Client: Which surface of the target, a helix-hairpin-helix domain-containing protein from an Ignavibacteria bacterium, does this antibody cover? Domains of this family often bind DNA. Here are the sequences, with each antibody chain numbered sequentially.
Target: MAASEDSLKSLKVIPAEDTNTELVFEVIDINTASKEQLTGLPGVGESTAEKIISYRNNNKFRKAEDIMNVKGIGKKKFGKMKNFIKTE
Starting antibody, heavy-chain and light-chain variable domains: VH: EVQLQQSGTVLARPGTSVKMSCKASGYTFTSHFMHWVKQRPGQGLEWIGSINPKTGKANYKQKFKGKAKLTAVTSASTAYMEVNSLTNEDSAVYYCTRGLVGPVLAYWGQGTLVTVSA VL: DIQMTQTTSSLSASLGDRVTIGCRASQDINGLVNWYQQKPDGAVRLLIYYENRLQSGVPSRFSGSGSGTHFSLTISNLEQEDIGTYFCHQAVKFLTTFGSGTKLEIK

Here is the predicted structure of the unmutated complex.
């Protein structure tokens, strides 16, 4: 009972790479998300959302990091969006 | 158009409970989490918790665990929050709010004022 | 715990002024900051999300910027309807923390 919640806040998100944590809000599947959902991601406008969709028509995203295979999505953009996306 | 219509003002006595509602329209109710936010008079906004209306599972900020209870009735497109064991500290405006994507709280109800007095 | 600090609790300005409201995060939030307006009647709306992205229906005189852990909301041509309290909000996955708010009054 006592405990862990007092811990301030768990520390920081354990990025652990693509480890998801408690679902306080919905996370979108980048293999199936609509263009509208994709444009709600940080760093993704309509042009980038179209590139994501075009990429996935020929290549399944197997892990969240694979979104960086899309032109225009590098480490900075992935870092901003990683907690909002999943592949399954 | 997304709309969140909240129930009316409540005047309550200490030690009782209040259950307030947030009726959603203009979108598929089960497709988005509903969030609840508290604001005491003259103070800022404080997140209480969220509920996934599809599964009925809720998450709470630690200080509200056991104090607030979030539920949803999908057939009525309505989310509810019950606050128990009321004290003066529970006197506040309570908002329901729905995200745009993730934690971006784009749509807000008008708020429910709860006043707790002896 | 990510703390969002709004040092200025209230601010007065004249119609037509350029007003800047600041917010500082206690740690790097990767630009994931949102801004909300609360009108005097209590109504809340989203203005800016992800630092500088304007919400639909919000006038273009509102803008956001940031550098490091410091973020700003700017109103470029203050109008009477802009009276209210402005809150910053960090959008990191686990923490939904609001700043304490900055009340804007018009003289």
């Amino acid at each position: 009972m006592a405990a862990s919640e007092d811990s301030l806040k768990s520390l920081k998100v354990i990025p652990a790479e693509d480890t998801n944590t408690e679902l306080v809000f919905e996370v979108i599947d980048i293999n199936t998300a609509s263009k509208e959902q994709l444009t709600g991601l940080p760093g993704v406008g309509e042009s980038t959302a179209e590139k994501i969709i075009s990429y996935r028509n020929n290549n399944k995203f197997r892990k969240a990091e694979d979104i960086m295979n899309v032109k225009g999505i590098g480490k900075k953009k992935f870092g901003k969006m990683k907690n909002f996306i999943k592949t399954e | 158009e997304v709309q969140l219509q909240q129930s009316g003002t409540v005047l309550a006595r200490p030690g009782t409970s209040v259950k307030m509602s947030c009726k959603a329209s203009g979108y598929t109710f089960t497709s988005h989490f509903m969030h609840w936010v508290k604001q005491r008079p003259g103070q800022g906004l404080e997140w209480i918790g969220s509920i996934n209306p599809k599964t009925g599972k809720a998450n709470y900020k630690q200080k509200f665990k056991g104090k607030a209870k979030l539920t949803a009735v999908t057939s009525a497109s309505t989310a509810y929050m019950e606050v128990n064991s009321l004290t003066n500290e529970d006197s506040a405006v309570y908002y329901c709010t729905r995200g745009l994507v993730g934690p971006v709280l784009a749509y807000w109800g008008q708020g429910t004022l709860v006043t707790v007095s002896a | 715990d990510i703390q969002m600090t709004q040092t200025t609790s209230s601010l007065s300005a004249s119609l037509g002024d350029r007003v800047t409201i600041g917010c500082r995060a206690s740690q790097d939030i990767n630009g994931l900051v949102n801004w909300y307006q609360q009108k005097p009647d209590g109504a809340v709306r989203l203005l800016i999300y992800y630092e500088n992205r304007l919400q639909s229906g919000v006038p273009s005189r509102f803008s956001g910027s940031g550098s490091g852990t410091h973020f700003s909301l700017t109103i470029s041509n203050l109008e009477q309807e802009d009276i209210g309290t402005y809150f910053c909000h960090q959008a990191v996955k686990f923490l939904t923390t609001f700043g304490s708010g900055t009340k804007l009054e018009i003289k």

Consultant: It covers a mostly greasy patch with polar edges. The heavy chain sits over target L23, V24, F25 and E26, mainly through F33, with H35, W47, S50 and N59 around it. The light chain covers the loop at target G40, L41 and P42 through Y50 and R53, while its N30 reaches target G79 and K80. Target F84 lies between the two chains. Every structure and every outcome discussed here is a model's prediction, not a laboratory measurement.

Client: The first trial changes two neighbours in CDR-H1. Is binding to the target predicted to be preserved, improved, or reduced following heavy-chain H32S/F33L?

Consultant: Reduced, so the starting antibody remains the best design so far. F33 lies against target L23, V24, F25 and E26, and its backbone hydrogen-bonds to E26. L33 keeps only the F25 contact. Residue 32 grazes E26 as either histidine or serine. Nearby, H35 and S50 lose their contacts with target V24. A likely reason is that leucine's smaller side chain fills less of this greasy patch, though the pair doesn't separate the two mutations.

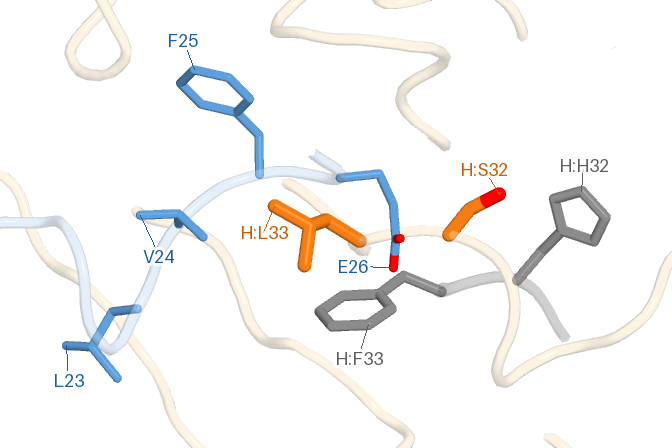
Heavy-chain H32S/F33L beside target L23, V24, F25 and E26, with the old side chains gray, the new ones orange and the target's residues blue. Each close-up shows one of several predicted models, with close polar atoms joined by dashes; a bond that most other predictions lack is treated as absent in the text.

Client: Next, from the same start, F33 becomes tyrosine and V92 in CDR-L3 becomes phenylalanine. After heavy-chain F33Y/light-chain V92F, is the binder expected to bind the target more or less avidly?

Consultant: Much less avidly, by prediction, and the start stays in place. Y33 keeps the backbone hydrogen bond to target E26 but loses L23, V24 and F25. Residue 92 has no steady target contact before or after. The pose shifts, and H35, W47 and S50 all let go of target V24. Tyrosine's added hydroxyl may sit poorly against a greasy surface, but this trial can't assign the loss to either mutation.

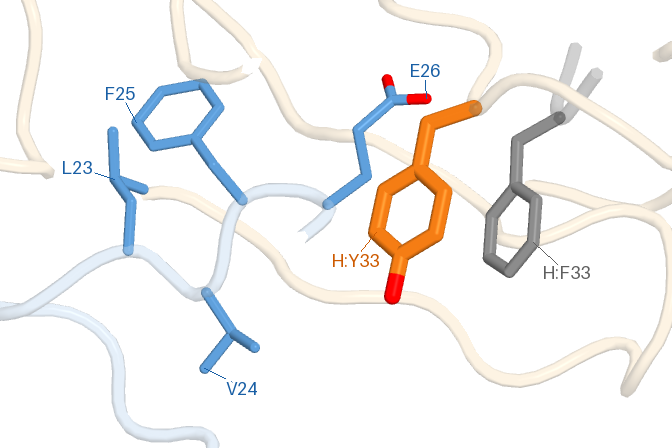
Heavy-chain F33Y beside target L23, V24, F25 and E26.

Client: Now L100 in CDR-H3 becomes threonine, while V92 and F94 in CDR-L3 become phenylalanine and serine. Predict the consequence of heavy-chain L100T/light-chain V92F/F94S for target engagement.

Consultant: Probably no change in engagement, so nothing is carried forward. L100 makes no steady contact, and T100 only brushes target F25 and E26. F94 rests on target T21, whereas S94 sits against V24. F92 still touches nothing steadily. As the pose shifts, heavy-chain V101 trades target G40 for F84, and P103 loses F84. These exchanges may roughly cancel out.

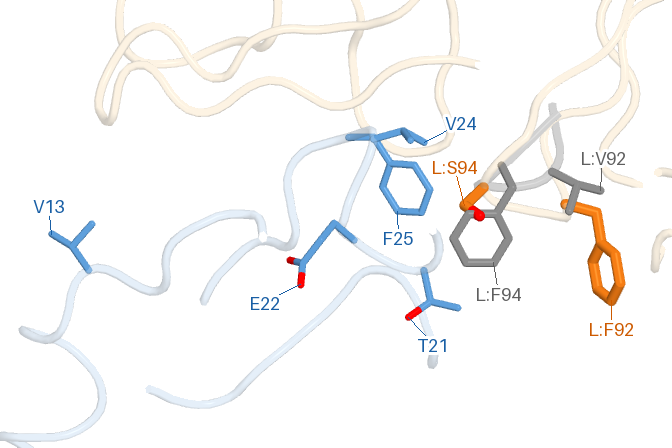
Light-chain V92F/F94S beside target V13, T21, E22, V24 and F25.

Client: Another trial on the starting antibody puts lysine at G102 in CDR-H3 and arginine at Y50 in CDR-L2. Classify the predicted effect of heavy-chain G102K/light-chain Y50R on binding to the target as increased, decreased, or unchanged.

Consultant: Decreased, and by a large margin; the start is kept. Y50 is a major light-chain contact: its side chain hydrogen-bonds to the backbone of target G40 and lies against G40, L41, P42 and F84. G102 only grazes F25 and E26. The model can't place the variant reliably, so its new contacts can't be read. Replacing an aromatic ring with a charged chain on a largely greasy surface is a plausible cause, but G102K may share the blame.

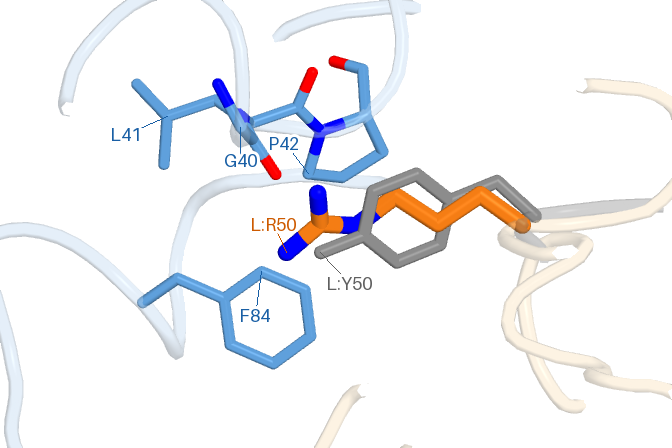
Light-chain Y50R, laid onto the earlier design's pose, beside target G40, L41, P42 and F84.

Client: Two heavy-chain serines change next, S31 in CDR-H1 and S50 in CDR-H2. Should the S31D/S50R variant be considered a predicted downgrade from the best design so far?

Consultant: No, essentially a lateral move, and the start stays. The side chain of S50 hydrogen-bonds to the backbone of target V24; that of R50 does the same to neighbouring L23. Residue 31 stays at the fringe of E26. The pose shifts: F33 gives up L23 and N59 loses its hydrogen bond, while H35, L105 and light-chain A91 gain contact with target F25. Arginine is also a hydrogen-bonding residue, which may be why the swap is tolerated.

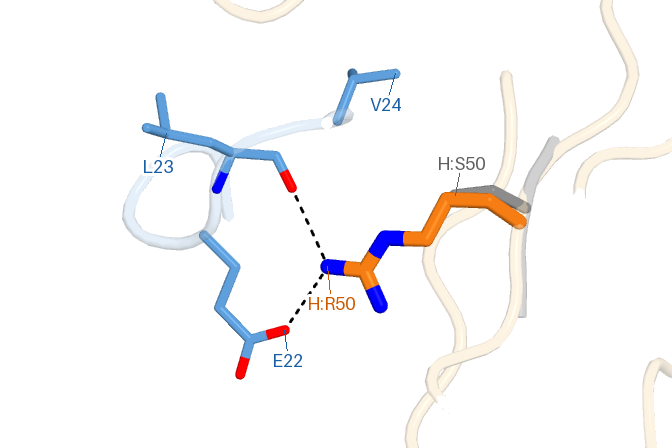
Heavy-chain S50R beside target E22, L23 and V24.

Client: The next trial brings in three aromatic residues, at N59 in CDR-H2 and at V92 and L95 in CDR-L3. What is predicted to happen to affinity for the target when heavy-chain N59F/light-chain V92Y/L95F is introduced?

Consultant: Affinity falls sharply in the prediction, and none of the three is kept. The side chain of N59 hydrogen-bonds to the backbone of target L23; F59 instead lies against L23 and V24. Y92 just reaches target N83, and residue 95 makes no steady contact either way. The pose shifts, with F33 leaving L23 and H35 leaving V24. The extra bulk may disturb the fit, but which mutation does the harm is unresolved.

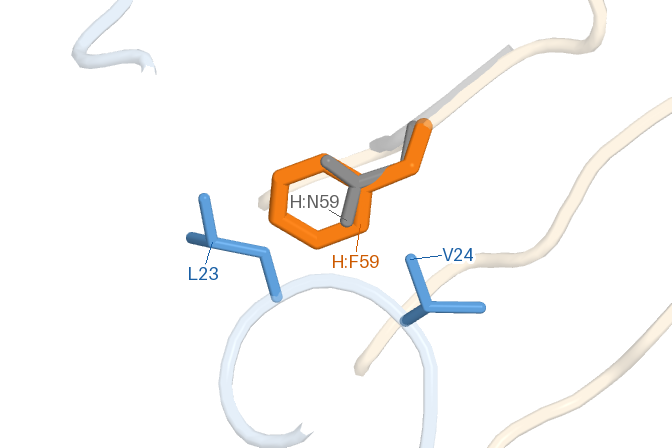
Heavy-chain N59F beside target L23 and V24, with the old binder laid onto the new pose.

Client: V92F now comes alone, again on the starting antibody. Is binding to the target predicted to be preserved, improved, or reduced following light-chain V92F?

Consultant: Reduced, and the start remains the reference. Neither V92 nor F92 holds a steady target contact, so any effect must be indirect. The pose shifts: F33 loses its backbone hydrogen bond to target E26 and H35 leaves V24, while N59 gains V24 and V101 gains F84. The larger ring may be disturbing how the loops sit.

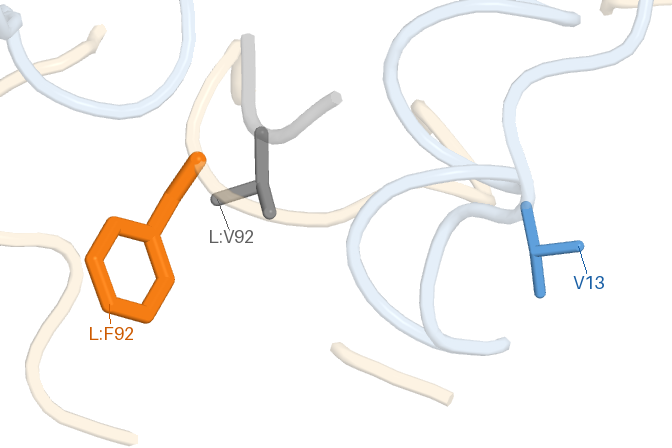
Light-chain V92F, with target V13 the nearest residue drawn.

Client: Next, F33 becomes glutamine and L32 in CDR-L1 becomes isoleucine. After heavy-chain F33Q/light-chain L32I, is the binder expected to bind the target more or less avidly?

Consultant: Much less avidly, the model suggests, so the start holds. Q33 keeps its backbone hydrogen bond to target E26 but loses L23, V24 and F25. On the light chain, L32 rests on target P42 and F84, while I32 only skims K80 and F84. Putting a polar side chain against a greasy patch probably hurts, though L32I is a second possible cause.

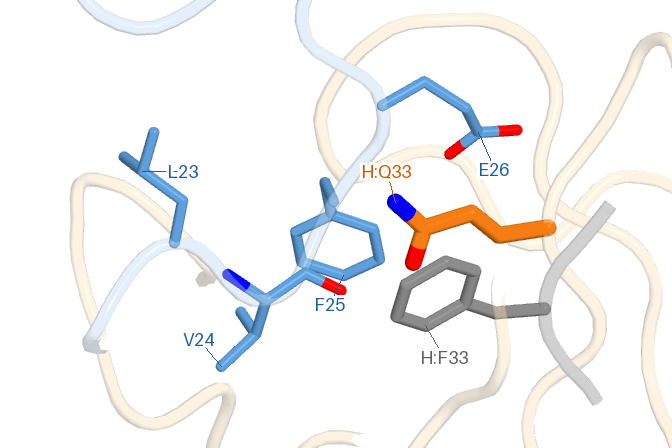
Heavy-chain F33Q beside target L23, V24, F25 and E26.

Client: Then a single change in CDR-L3, still on the start. Predict the consequence of light-chain K93S for target engagement.

Consultant: Probably weaker engagement; the start is retained. K93 lies along target F25 and N83. The much shorter S93 keeps only a light touch on F25, and the pose shifts, bringing heavy-chain L100 against G40. Lost reach is the simplest explanation.

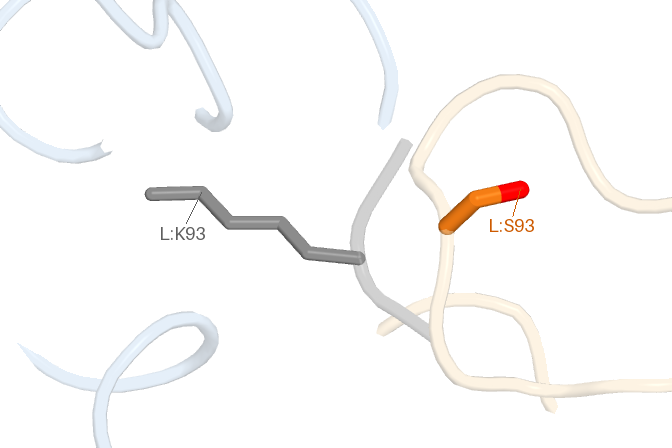
Light-chain K93S, with the old binder laid onto the new pose and no target residue close enough to be drawn.

Client: Leucine returns at position 33, this time alone. Classify the predicted effect of heavy-chain F33L on binding to the target as increased, decreased, or unchanged.

Consultant: Decreased, and F33 stays. L33 still touches target V24, F25 and E26 and keeps its backbone hydrogen bond to E26, but L23 is lost. The pose shifts and H35 leaves V24, even as G99 and G102 gain backbone hydrogen bonds to E26 and L100 gains G40. With position 33 isolated, the result suggests that phenylalanine's larger aromatic side chain matters here.

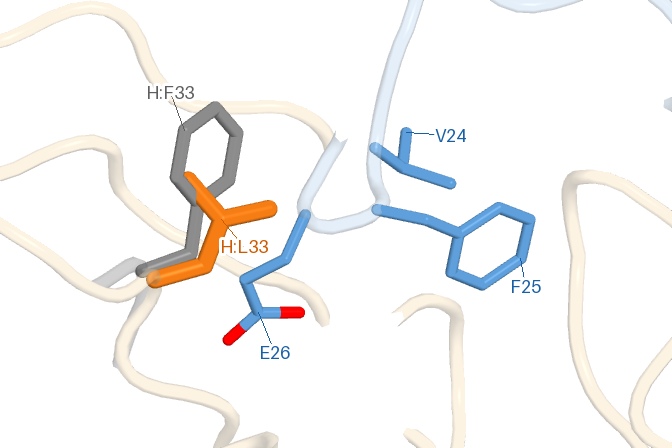
Heavy-chain F33L beside target V24, F25 and E26, with the old binder laid onto the new pose.

Client: Now L100T comes back, paired with a leucine at N30 in CDR-L1. Should the heavy-chain L100T/light-chain N30L variant be considered a predicted downgrade from the best design so far?

Consultant: No, an upgrade, and both mutations are carried forward. The side chain of N30 hydrogen-bonds to the backbone of target G79 and rests on K80; L30 gives up the hydrogen bond but stays on K80. T100 only grazes E26. Elsewhere, K57 gains target L23 and N59 gains V24, while H35 loses V24. Those heavy-chain gains may help, but credit can't be divided between the two mutations.

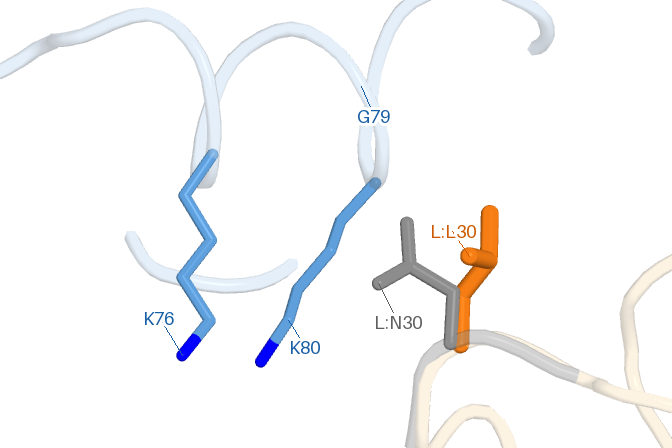
Light-chain N30L beside target K76, G79 and K80.

Client: On that improved design, T100 becomes arginine. What is predicted to happen to affinity for the target when heavy-chain T100R is introduced?

Consultant: Affinity holds steady in the prediction, so T100 is kept. Threonine and arginine alike only graze target E26. A positive charge near an acidic residue might be expected to help, but no firm contact forms. Around it, K57 moves from L23 to E22, N59 trades V24 for a hydrogen bond to the backbone of E22, H35 regains V24, and light-chain F94 loses V24.

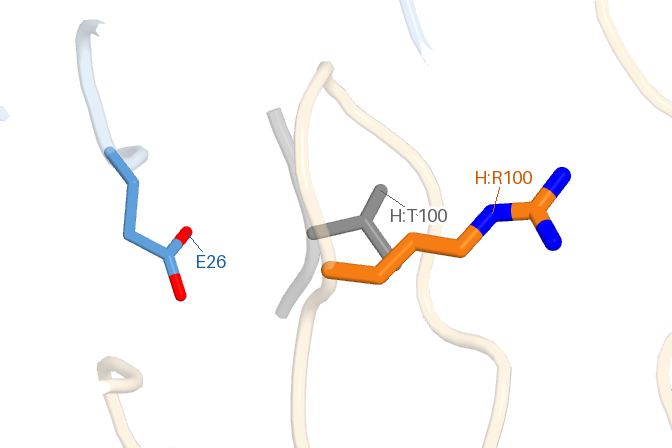
Heavy-chain T100R beside target E26.

Client: F33L is tried once more, together with arginine at P103 in CDR-H3. Is binding to the target predicted to be preserved, improved, or reduced following heavy-chain F33L/P103R?

Consultant: Reduced, and neither is adopted. L33 keeps only target E26 from the F33 contacts. P103 lies against F25 and F84; R103 leaves both, and its side chain hydrogen-bonds to the backbone of V24. The pose shifts, costing H32 its hydrogen bond to E26 and both W47 and S50 their V24 contacts. Lost greasy contact is a reasonable explanation, but P103R's own share is unknown.

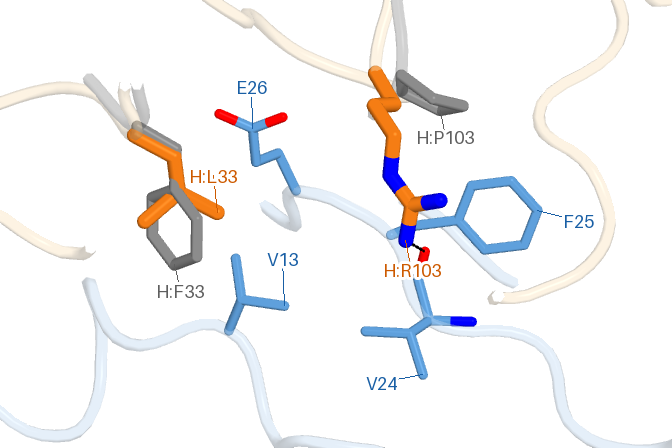
Heavy-chain F33L/P103R beside target V13, V24, F25 and E26, with the old binder laid onto the new pose.

Client: A single light-chain change follows, in CDR-L2. After light-chain R53Y, is the binder expected to bind the target more or less avidly?

Consultant: Less avidly, by prediction, so R53 stays. Its side chain hydrogen-bonds to the backbone of target T39, L41 and V44, tying the antibody to that loop. Y53 merely skims G43. K57 and N59 also lose their contacts with L23 and V24, while H35 and A91 gain some. The lost hydrogen bonds are the likeliest reason.

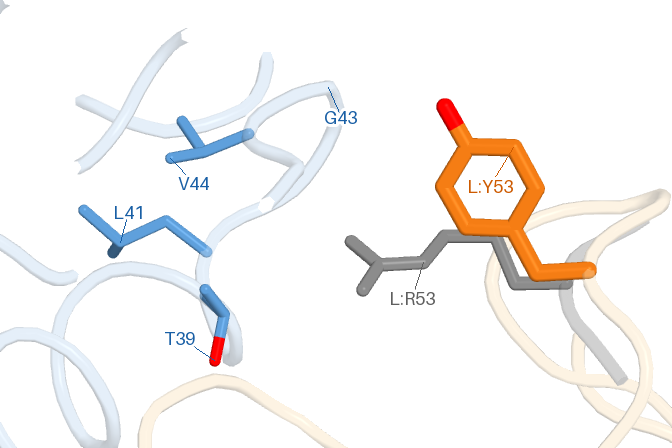
Light-chain R53Y beside target T39, L41, G43 and V44.

Client: Next come tyrosine at N59 and proline at V101 in CDR-H3. Predict the consequence of heavy-chain N59Y/V101P for target engagement.

Consultant: Probably weaker engagement, and the best design so far is unchanged. V101 nestles among target I28, Q37, G40, L41 and F84; P101 keeps only I28 and Q37. Y59 swaps L23 for E22 and still touches V24. The pose shifts, and K57 forms a salt bridge with E22, yet F33 and K57 leave L23 and S50 loses its hydrogen bond to V24. The shrunken V101 contact may be the main cost, but the mutations aren't separated.

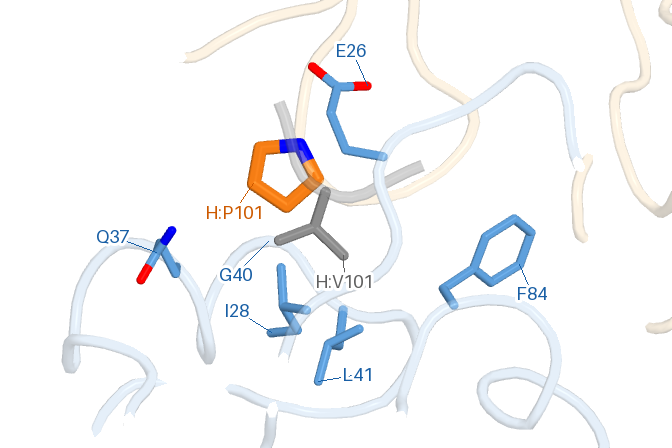
Heavy-chain V101P beside target E26, I28, Q37, G40, L41 and F84.

Client: Two adjacent CDR-H3 residues change now. Classify the predicted effect of heavy-chain G99S/T100M on binding to the target as increased, decreased, or unchanged.

Consultant: Unchanged, so G99 and T100 remain. G99 only grazes target E26, while S99 hydrogen-bonds to E26 and touches F25. M100 is as peripheral as T100. H35 gains V24 and N59 gains N20, but K57 loses L23. The new contacts bring no predicted benefit, perhaps because others are lost.

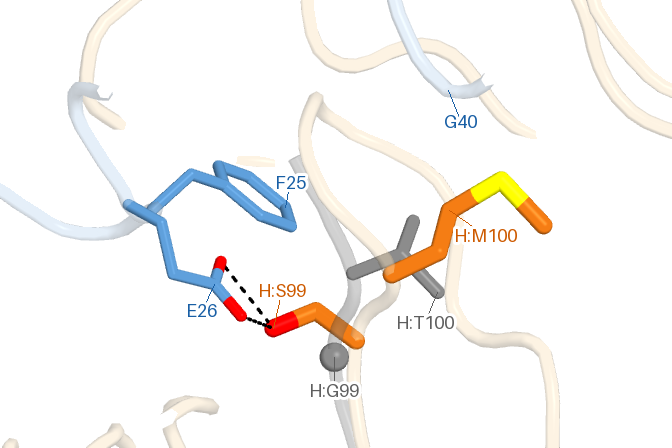
Heavy-chain G99S/T100M beside target F25, E26 and G40.

Client: P103 now becomes glutamine on its own. Should the heavy-chain P103Q variant be considered a predicted downgrade from the best design so far?

Consultant: No, an upgrade, and Q103 is carried forward. P103 touches target F25 and F84; Q103 keeps F25 alone. H32 gains E26, but F33 leaves L23, W47 leaves V24, and S50 loses its hydrogen bond to V24. On balance contacts are lost, so they don't explain the predicted gain.

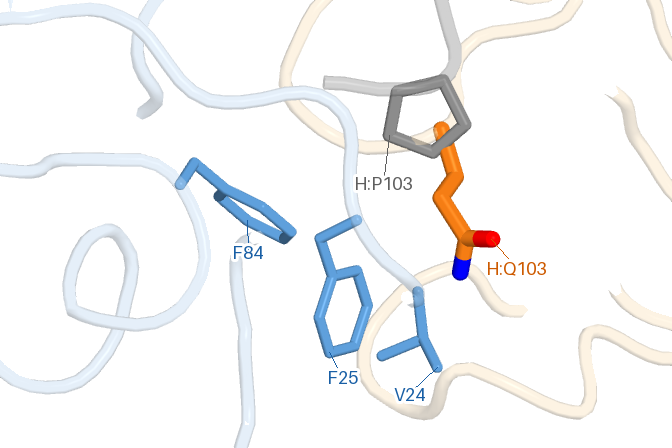
Heavy-chain P103Q beside target V24, F25 and F84.

Client: With Q103 in place, A58 in CDR-H2 becomes threonine, and K93 and F94 in CDR-L3 both become serine. What is predicted to happen to affinity for the target when heavy-chain A58T/light-chain K93S/F94S is introduced?

Consultant: Affinity rises in the prediction, and all three are carried forward. Residue 58 has no steady target contact either way. K93 only grazes target D18 and F25 in this background, so S93, still brushing F25, gives up little. S94 keeps F94's contacts with V24 and F25. N59 loses its hydrogen bond to the backbone of L23. The contacts don't show where the gain comes from, nor which mutation supplies it.

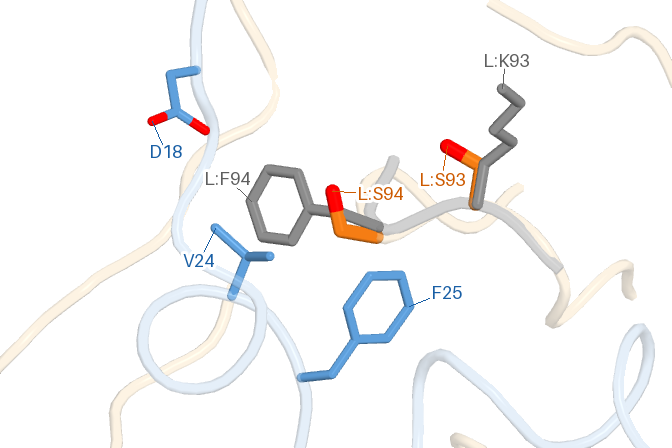
Light-chain K93S/F94S beside target D18, V24 and F25.

Client: Which design stands as the overall best, and what does it contain?

Consultant: The last one, predicted to be a large improvement over the start. It carries heavy-chain A58T, L100T and P103Q with light-chain N30L, K93S and F94S.
Overall best, heavy-chain and light-chain variable domains: VH: EVQLQQSGTVLARPGTSVKMSCKASGYTFTSHFMHWVKQRPGQGLEWIGSINPKTGKTNYKQKFKGKAKLTAVTSASTAYMEVNSLTNEDSAVYYCTRGTVGQVLAYWGQGTLVTVSA VL: DIQMTQTTSSLSASLGDRVTIGCRASQDILGLVNWYQQKPDGAVRLLIYYENRLQSGVPSRFSGSGSGTHFSLTISNLEQEDIGTYFCHQAVSSLTTFGSGTKLEIK

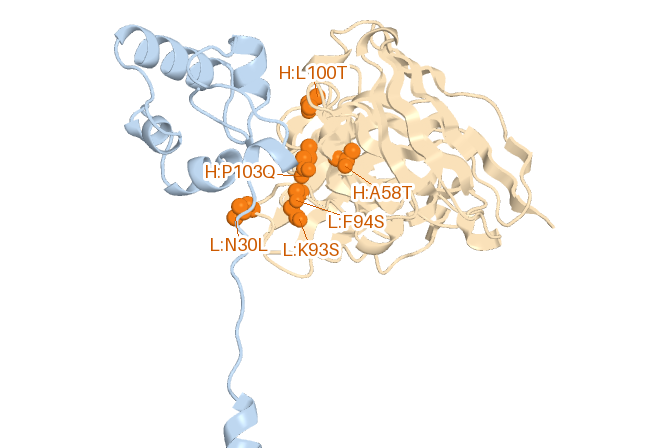
The whole final complex, with the target pale blue, the binder pale orange, and the side chains that differ from the start shown as orange spheres.

Client: So what does this target want from a binder?

Consultant: The predictions favor a large aromatic side chain at heavy-chain 33, over target V24, F25 and E26. Leucine alone is worse there, and tyrosine and glutamine appear only in much weaker pairs. They also favor arginine at light-chain 53, whose side chain hydrogen-bonds to the loop backbone at T39, L41 and V44; tyrosine alone is worse.

Other advice is more tentative, because the mutations came together. Keep the aromatic, hydrogen-bonding Y50 on the G40 to P42 loop, greasy L32 against P42 and F84, and compact, greasy V101 among I28, G40, L41 and F84. Avoid aromatic residues at heavy-chain 59, where both trials with one lose ground. At light-chain 92, avoid phenylalanine: it is worse alone, though one combination containing it breaks even.

Heavy-chain 100 sits at the edge and tolerates varied side chains. Glutamine suits heavy-chain 103, leucine is acceptable at light-chain 30, and small, polar serine is acceptable at light-chain 94. Light-chain 93 depends on its surroundings: serine is worse alone in the start, yet part of a later gain. More contacts don't guarantee a better prediction, and whether any of these antibodies really binds remains unknown.